# Side-chain edits in a minibinder against a glyoxalase-like protein

Target, a glyoxalase-like domain-containing protein from Actinomycetes: MEVTFDAEDPSALAAFWSEFAGDEIELTFVWSDAPKIEKNRVHLDLASTSPENQADIVARALELGAEHADVGQRDVPWVVLRDPQGNEFCVLEPRPEYTGVVAAVVVDARDPLAAAQATGHPVVRSGDGFASVRPEAGGPWLEFVRTDDADPFANRVRVRWAAPVV

Starting binder, 67 residues: MRFDAETRKGLPDKPYLDESGERTVYPMVDDREQGDYRYHLEAELYFRDGKLVEVKLLRFERVPLPR

The two are predicted to dock like this:
């Protein structure tokens, strides 16, 4: 999978993400002076291996210029942050299904199951308000999560994936 | 990733032009050993008119060192 960020400072944002997300995903940072005006429709979920590891990842991100974020979550076991450019991402509690440092690339969708099916990859998980595919074996999940947001808006984070080999 | 865009420390000597001929591309490799692992980062740095306009982080590998 490839994830692209619009960035006011591509070098600084790349340096930040190289600490957390260089293992399983190609990341591209493209210069842009466009402001962030709404929540991104795409974000990364980082995996952890223990509650201590989750806390260490959060502490390191904060040291590097991340901030805690409130996007309407309440009492959840994961931590929501914004990177130094204000892009939302999550640090998940430990879960056995994740095999790398990036757990998932998460995409807001009105119909998660339809969006997951449209990738052409087999749907490997689904439930109330979500559906996931895994474009590359051993790699991060591509997860679609329901949103009721109606309006299209500029997204500073985008994802591309390879079609399945037929 | 261990490079400094202002000083260009760590950049390779032989950049190339992209397909459009408008950007200079520096392919970069960063290798380090930490703990029981070797880390390998591959990136491409794109410059237009002497300014960094795009960074691609292409690959990151973590390989166990021999014991």
């Amino acid at each position: 999978m490839e994830v692209t960020f619009d960035a006011e400072d591509p070098s600084a944002l790349a340096a930040f993400w190289s600490e957390f997300a260089g293992d399983e995903i190609e990341l591209t940072f493209v210069w842009s002076d466009a402001p962030k005006i709404e929540k991104n429709r795409v974000h990364l979920d980082l995996a952890s291996t223990s509650p201590e590891n989750q806390a260490d990842i959060v502490a390191r991100a904060l040291e590097l210029g991340a901030e805690h974020a409130d996007v309407g979550q309440r009492d959840v076991p994961w931590v929501v942050l914004r990177d130094p450019q204000g892009n939302e991402f999550c640090v998940l509690e430990p879960r056995p299904e994740y095999t790398g440092v990036v757990a998932a690339v998460v995409v807001d969708a009105r119909d998660p199951l339809a969006a997951a099916q449209a990738t052409g990859h087999p749907v490997v998980r689904s439930g109330d308000g979500f559906a996931s595919v895994r474009p590359e074996a051993g790699g991060p999940w591509l997860e679609f999560v329901r949103t009721d947001d109606a309006d299209p808006f500029a997204n500073r984070v985008r994802v591309r994936w390879a079609a399945p080999v037929v | 990733m261990r490079f400094d865009a202002e000083t260009r420390k760590g950049l390779p000597d032989k950049p190339y032009l992209d397909e459009s001929g408008e950007r200079t591309v520096y392919p970069m490799v960063d290798d380090r050993e930490q703990g029981d692992y070797r880390y390998h980062l591959e990136a491409e740095l794109y410059f237009r008119d002497g300014k960094l306009v795009e960074v691609k982080l292409l690959r990151f590998e973590r390989v166990p060192l021999p014991r």

The site combines a target strand, E26 to W31, with a neighbouring helix that includes P10 to F20 and the loop between them. The binder's third strand pairs with the target strand through backbone hydrogen bonds, from binder V53, V55 and L57 to target W31, F29 and L27, respectively. Binder L52, V55 and L57 also reach the helix, while binder E54 lies across target T28 and V30.

All structures here are computed models, and every outcome is predicted from them rather than measured. Edits always refer to binder residues, and each round is made on, and compared with, the best design so far.

## 1. L57→S

Binder L57 rests against target S18, L27 and F29, where helix and strand meet. With serine in its place, the design comes out behind in the prediction. The variant cannot be placed reliably on the target, so its contacts are unknown. A small polar side chain probably leaves this largely nonpolar surface uncovered.

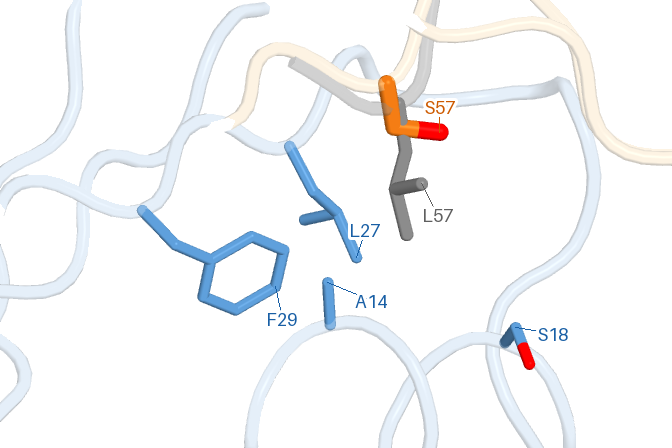
L57→S, with the old side chain in gray, the new one in orange, and target A14, S18, L27 and F29 in blue. In every panel, a dashed line is a polar contact in that particular model; the discussion ignores those that don't recur across predictions.

## 2. L57→G and F60→E

Glycine removes the side chain that meets target S18, L27 and F29, while glutamate replaces a ring that grazes target G22 and D23. The pair comes out far behind in the prediction, with no dependable bound arrangement. Lost packing, a more flexible strand and the added charge could all contribute, and this round cannot separate them.

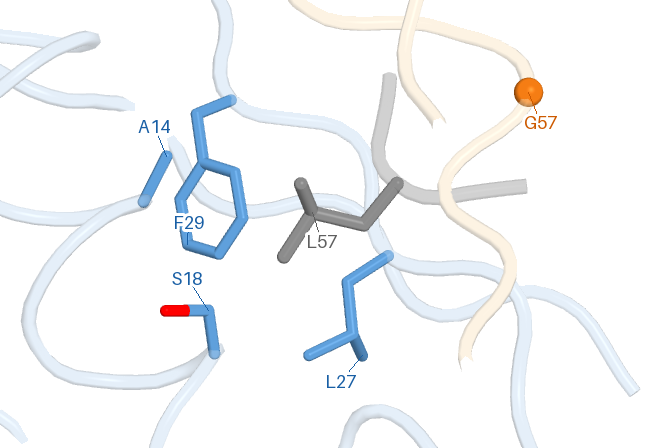
L57→G, overlaid on the earlier design's pose, with target A14, S18, L27 and F29.

## 3. E54→N

Binder E54, which lies over T28 and V30 on the target strand, becomes a shorter, neutral asparagine. The prediction puts this variant behind and leaves its placement uncertain. Glutamate's methylene groups may supply packing across the paired strands that asparagine cannot match.

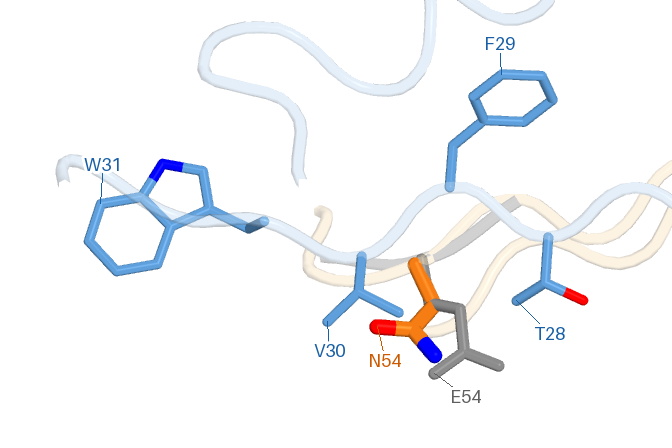
E54→N beside target T28, F29, V30 and W31.

## 4. M1→Q

The binder's first residue sits in a loop and brushes A15 and S18 of the target helix. Glutamine here comes out far behind in the prediction. No trustworthy complex emerges. A nonpolar side chain may suit this spot better, though such light contact does not explain so large a loss.

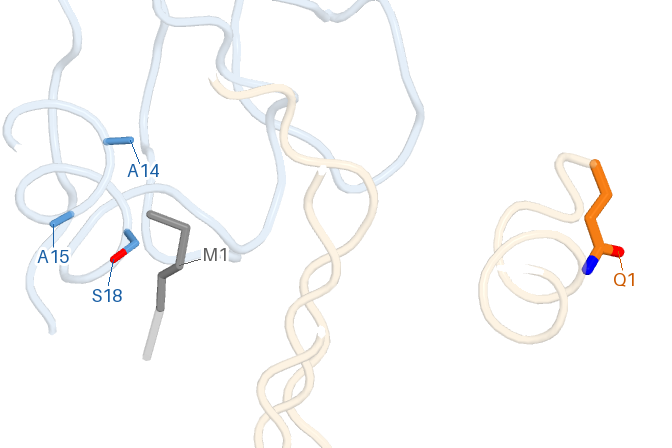
M1→Q, superimposed on the earlier design's pose, with target A14, A15 and S18.

## 5. F60→E

Binder F60, on the third strand at the fringe of target G22 and D23, now changes alone. In the prediction, the variant falls far behind. Its position on the target is unresolved, but repulsion between the new carboxylate and target D23 is a plausible cause. This edit could account for much of the loss in round 2, leaving glycine's share unknown.

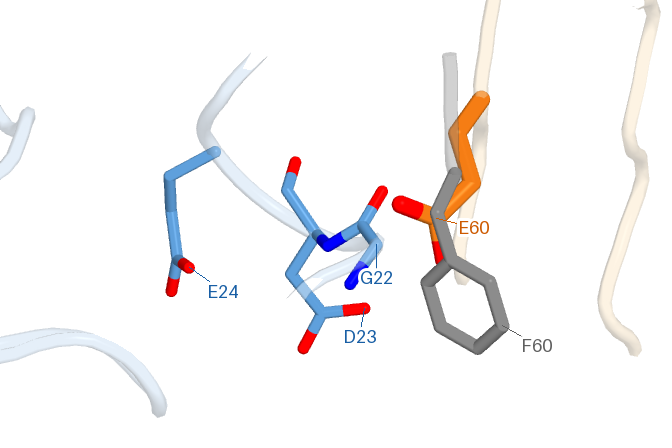
F60→E, laid onto the earlier design's pose, with target G22, D23 and E24.

## 6. K56→L

Binder K56 makes only glancing contact with target L27 and T28. Replacing it with leucine leaves the design far behind in the prediction, without a settled binding geometry. Lysine's charge or reach may matter beside a target strand that carries the acidic E26, although no salt bridge is seen.

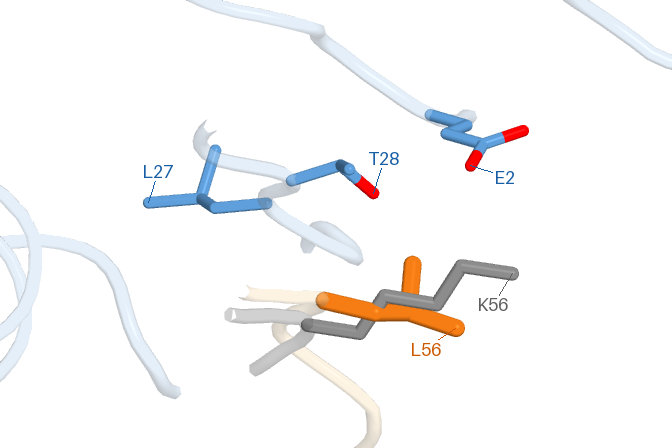
K56→L, overlaid on the earlier design's pose, with target E2, L27 and T28.

## 7. L52→R

Binder L52 leans on target S11 near the start of the helix. The arginine variant comes out far behind in the prediction. Its contacts cannot be read reliably, but a long, charged side chain probably fits poorly where leucine sits close to the helix.

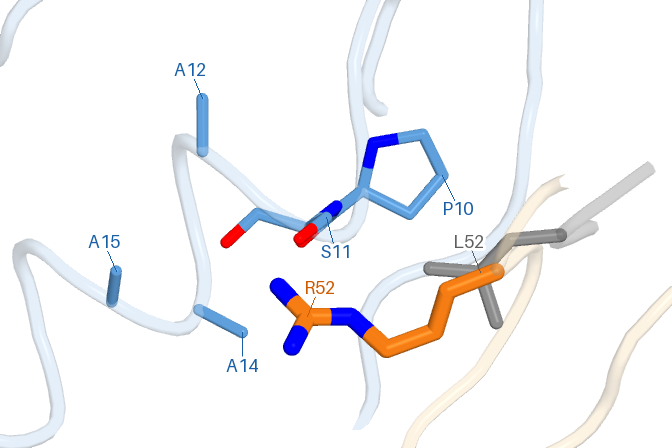
L52→R, set on the earlier design's pose, with target P10, S11, A12, A14 and A15.

## 8. D30→Y

Binder D30, on the first strand, has no persistent contact with the target. Tyrosine comes out about level in the prediction and is not kept. It also stays clear of the target, which probably explains why so different a side chain changes so little.

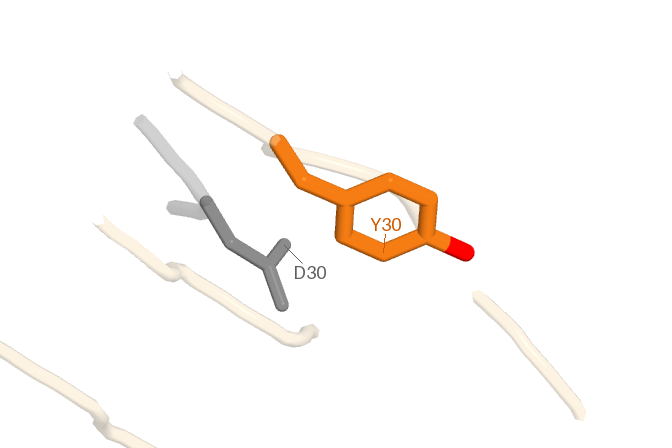
D30→Y, with no target residue near enough to draw.

## 9. E54→F

An aromatic ring replaces the binder glutamate that covers target T28 and V30. The prediction places the design far behind and gives no reliable complex. Added hydrophobic bulk does not seem to help here, perhaps because a rigid ring cannot lie across the strand as flexible glutamate does.

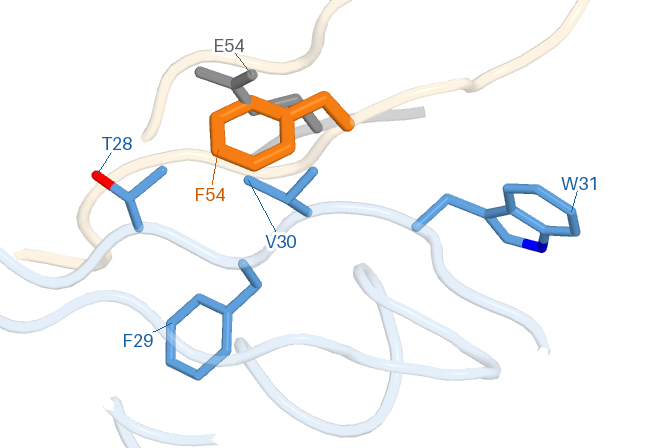
E54→F, superimposed on the earlier design's pose, with target T28, F29, V30 and W31.

## 10. V53→F and L58→F

Binder V53 shares a backbone hydrogen bond with target W31, and binder L58 skims target E26. Together, the phenylalanines come out behind in the prediction, and the bound arrangement is uncertain. Bulky rings might disturb the strand pairing, but neither edit can be blamed individually.

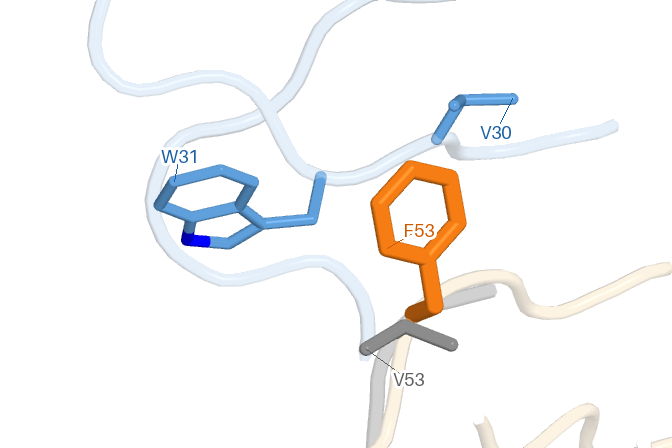
V53→F beside target V30 and W31.

## 11. K56→E

This edit reverses the charge of binder K56, which lightly touches target L27 and T28. Glutamate ends up far behind in the prediction, with no well-defined placement. Since neutral leucine also fares badly, losing lysine may matter more than gaining an acid.

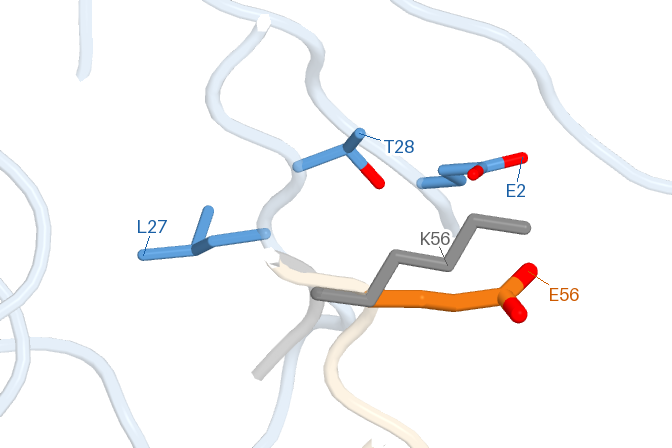
K56→E, laid onto the earlier design's pose, with target E2, L27 and T28.

## 12. E54→D and L57→T

Both edits shorten binder side chains: E54 over target T28 and V30, and L57 against target S18, L27 and F29. The combination comes out far behind in the prediction. No dependable contacts can be assigned. Packing may be lost on both faces of the strand, though neither edit is isolated.

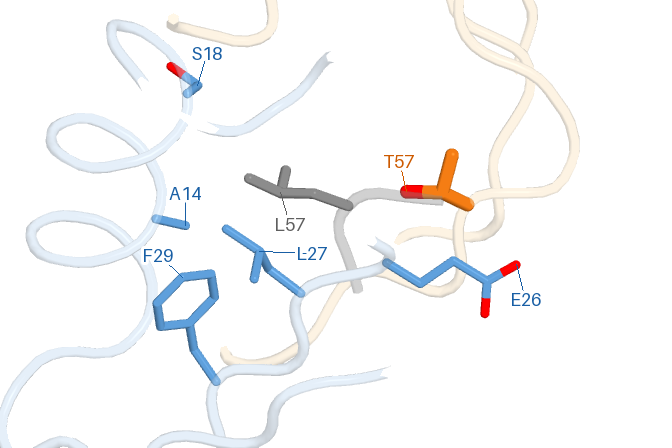
L57→T, overlaid on the earlier design's pose, with target A14, S18, E26, L27 and F29.

## 13. L57→V

Valine keeps binder position 57 nonpolar but shortens the side chain facing target S18, L27 and F29. It lands behind in the prediction, and its placement is doubtful. Taken with the serine result, this suggests that the position needs leucine's reach and shape as well as its hydrophobicity.

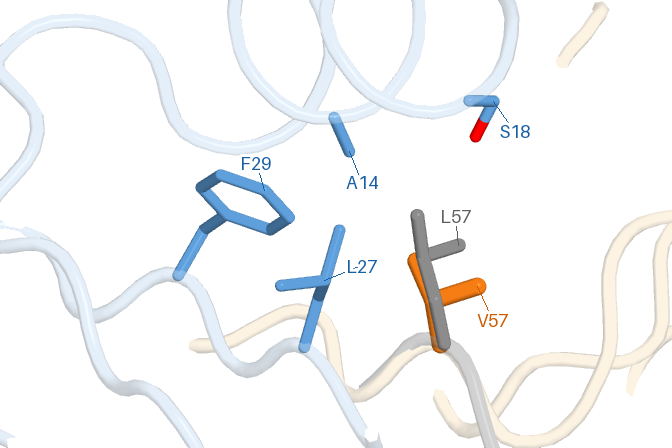
L57→V beside target A14, S18, L27 and F29.

## 14. F60→V

Binder F60, in marginal contact with target G22 and D23, becomes a compact valine. The variant comes out ahead in the prediction and becomes the best design so far. V60 nestles against target S18 and A21, and its backbone forms a hydrogen bond to target D23. Binder R62 also gains a hydrogen bond to the backbone of target E19. A small, strand-favoring side chain probably lets this end of the strand settle closer to the target's helix and loop.

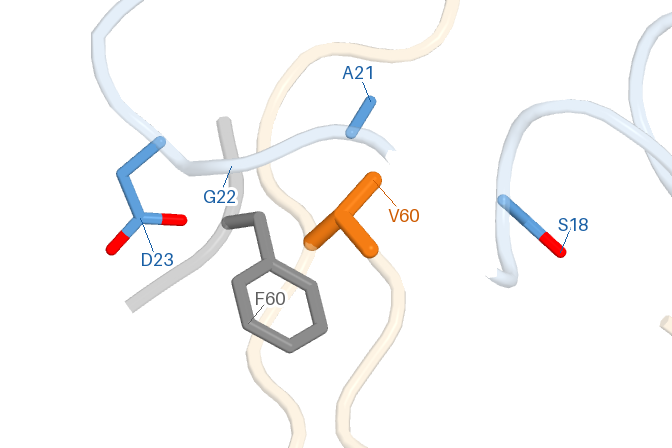
F60→V with target S18, A21, G22 and D23.

## 15. M1→V and R32→Y

In the design carrying V60, binder M1 rests on target A15, and binder R32, on the first strand, grazes target E19. The prediction puts the double edit ahead, and both changes are carried forward. V1 only brushes target A15 and S18, and Y32 just reaches target S18, but binder F3 now lies against target A15. The shorter first residue may make room for that ring, although the gain cannot be assigned to either edit.

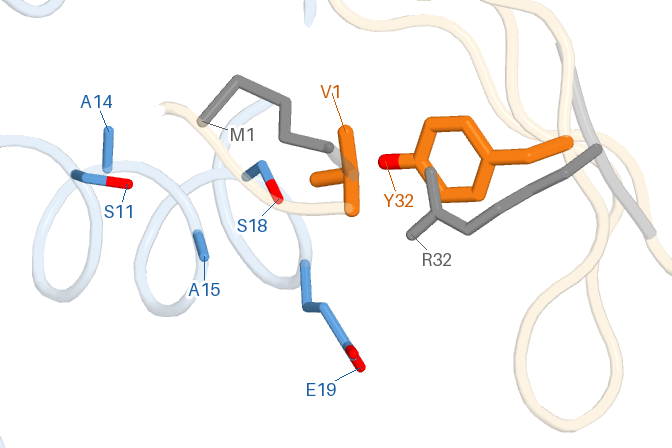
M1→V and R32→Y with target S11, A14, A15, S18 and E19.

## 16. K51→M

Binder K51 lies against target W31 in the best design so far. With methionine, the prediction is essentially unchanged, so lysine stays. M51 keeps the tryptophan contact, suggesting that it depends on a long, flexible chain more than on charge.

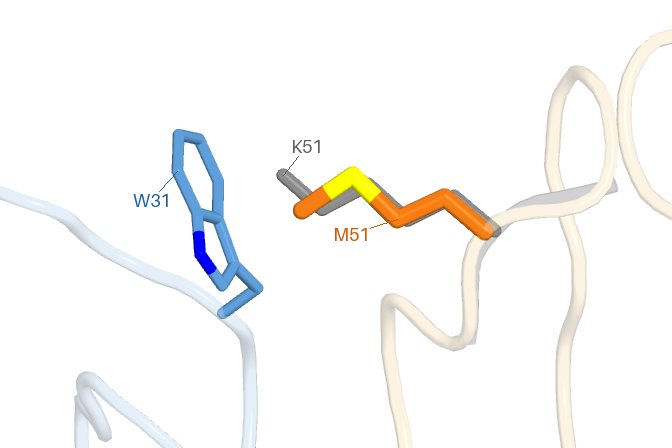
K51→M beside target W31.

## 17. L52→D

A short acid replaces the binder leucine that contacts target S11. This design comes out behind in the prediction. D52 touches target P10 and forms hydrogen bonds with target S11, including its backbone, but it also sits near the like charge of target D9. Repulsion and the cost of stripping water from a carboxylate probably outweigh the new bonds.

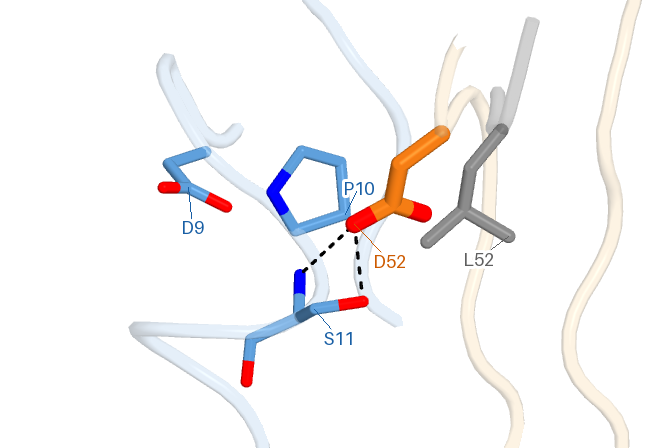
L52→D with target D9, P10 and S11.

## 18. R8→V

Binder R8 belongs to the first helix and makes no lasting contact with the target. Valine moves the design ahead in the prediction and is retained. V8 is also away from the interface, while binder E61 now rests against target D23. An indirect effect on the binder's shape or charge is possible, but the contacts do not explain the gain.

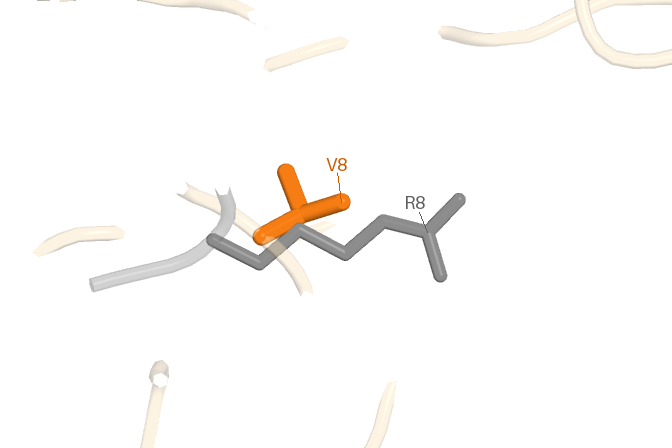
R8→V, with no target residue close enough to show.

## 19. V60→Y

Binder V60 is linked to target D23 by a hydrogen bond between their backbones. Tyrosine here comes out far behind in the prediction. Y60 contacts target S18, E19 and A21 and hydrogen-bonds to the E19 backbone, while binder R59 gains packing and a salt bridge with target D23. However, binder Q34 loses its hydrogen bond to target E19, and binder E61 loses its contact with target D23. The large ring probably shifts this end of the interface into a poorer fit, consistent with valine also doing better than phenylalanine.

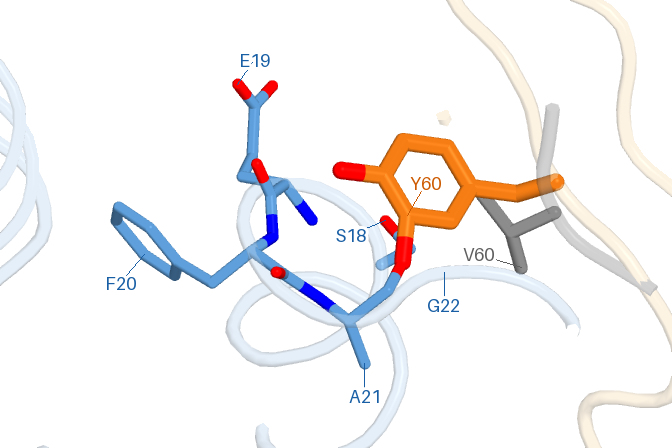
V60→Y with target S18, E19, F20, A21 and G22.

## The best design and what the target favors

The best design overall is that of round 18, carrying M1→V, R8→V, R32→Y and F60→V. It comes out far ahead of the start in the prediction, and its interface is modelled with confidence.

Final binder: VRFDAETVKGLPDKPYLDESGERTVYPMVDDYEQGDYRYHLEAELYFRDGKLVEVKLLRVERVPLPR

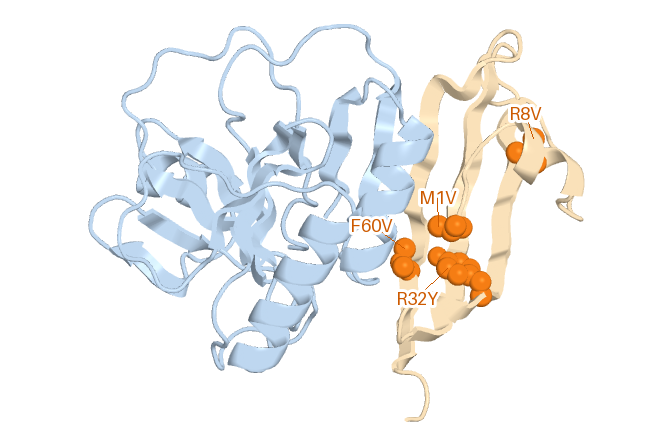
The whole final complex, with the target in pale blue, the binder in pale orange and side chains that differ from the start as orange spheres.

The predictions favor a binder strand that pairs with the target's backbone, through binder V53, V55 and L57 along the target strand and V60 at target D23. Toward the helix, they favor nonpolar side chains of fitting size: leucine at binder 52 against target S11, leucine at 57 against target A14, S18 and F29, and compact valine at 60. Along the target strand, binder E54 and K56 do better than every replacement tried, while either lysine or methionine at binder 51 can cover target W31.

In the final model, binder V55 also covers target P10 and A14, binder F3 lies on target S11, A14 and A15, and binder Q34 hydrogen-bonds to target E19. These binder positions are not varied, so their preferences remain untested.

The predictions disfavor shortening binder L57, placing an aromatic ring at binder 54 or 60, and putting either charge at binder 52. They also disfavor acids at binder 52 and 60, near target D9 and D23, although binder E61 is tolerated beside D23. Across these variants, predicted binding appears to depend more on side chains that fit around the paired strands than on added hydrogen bonds or bulk.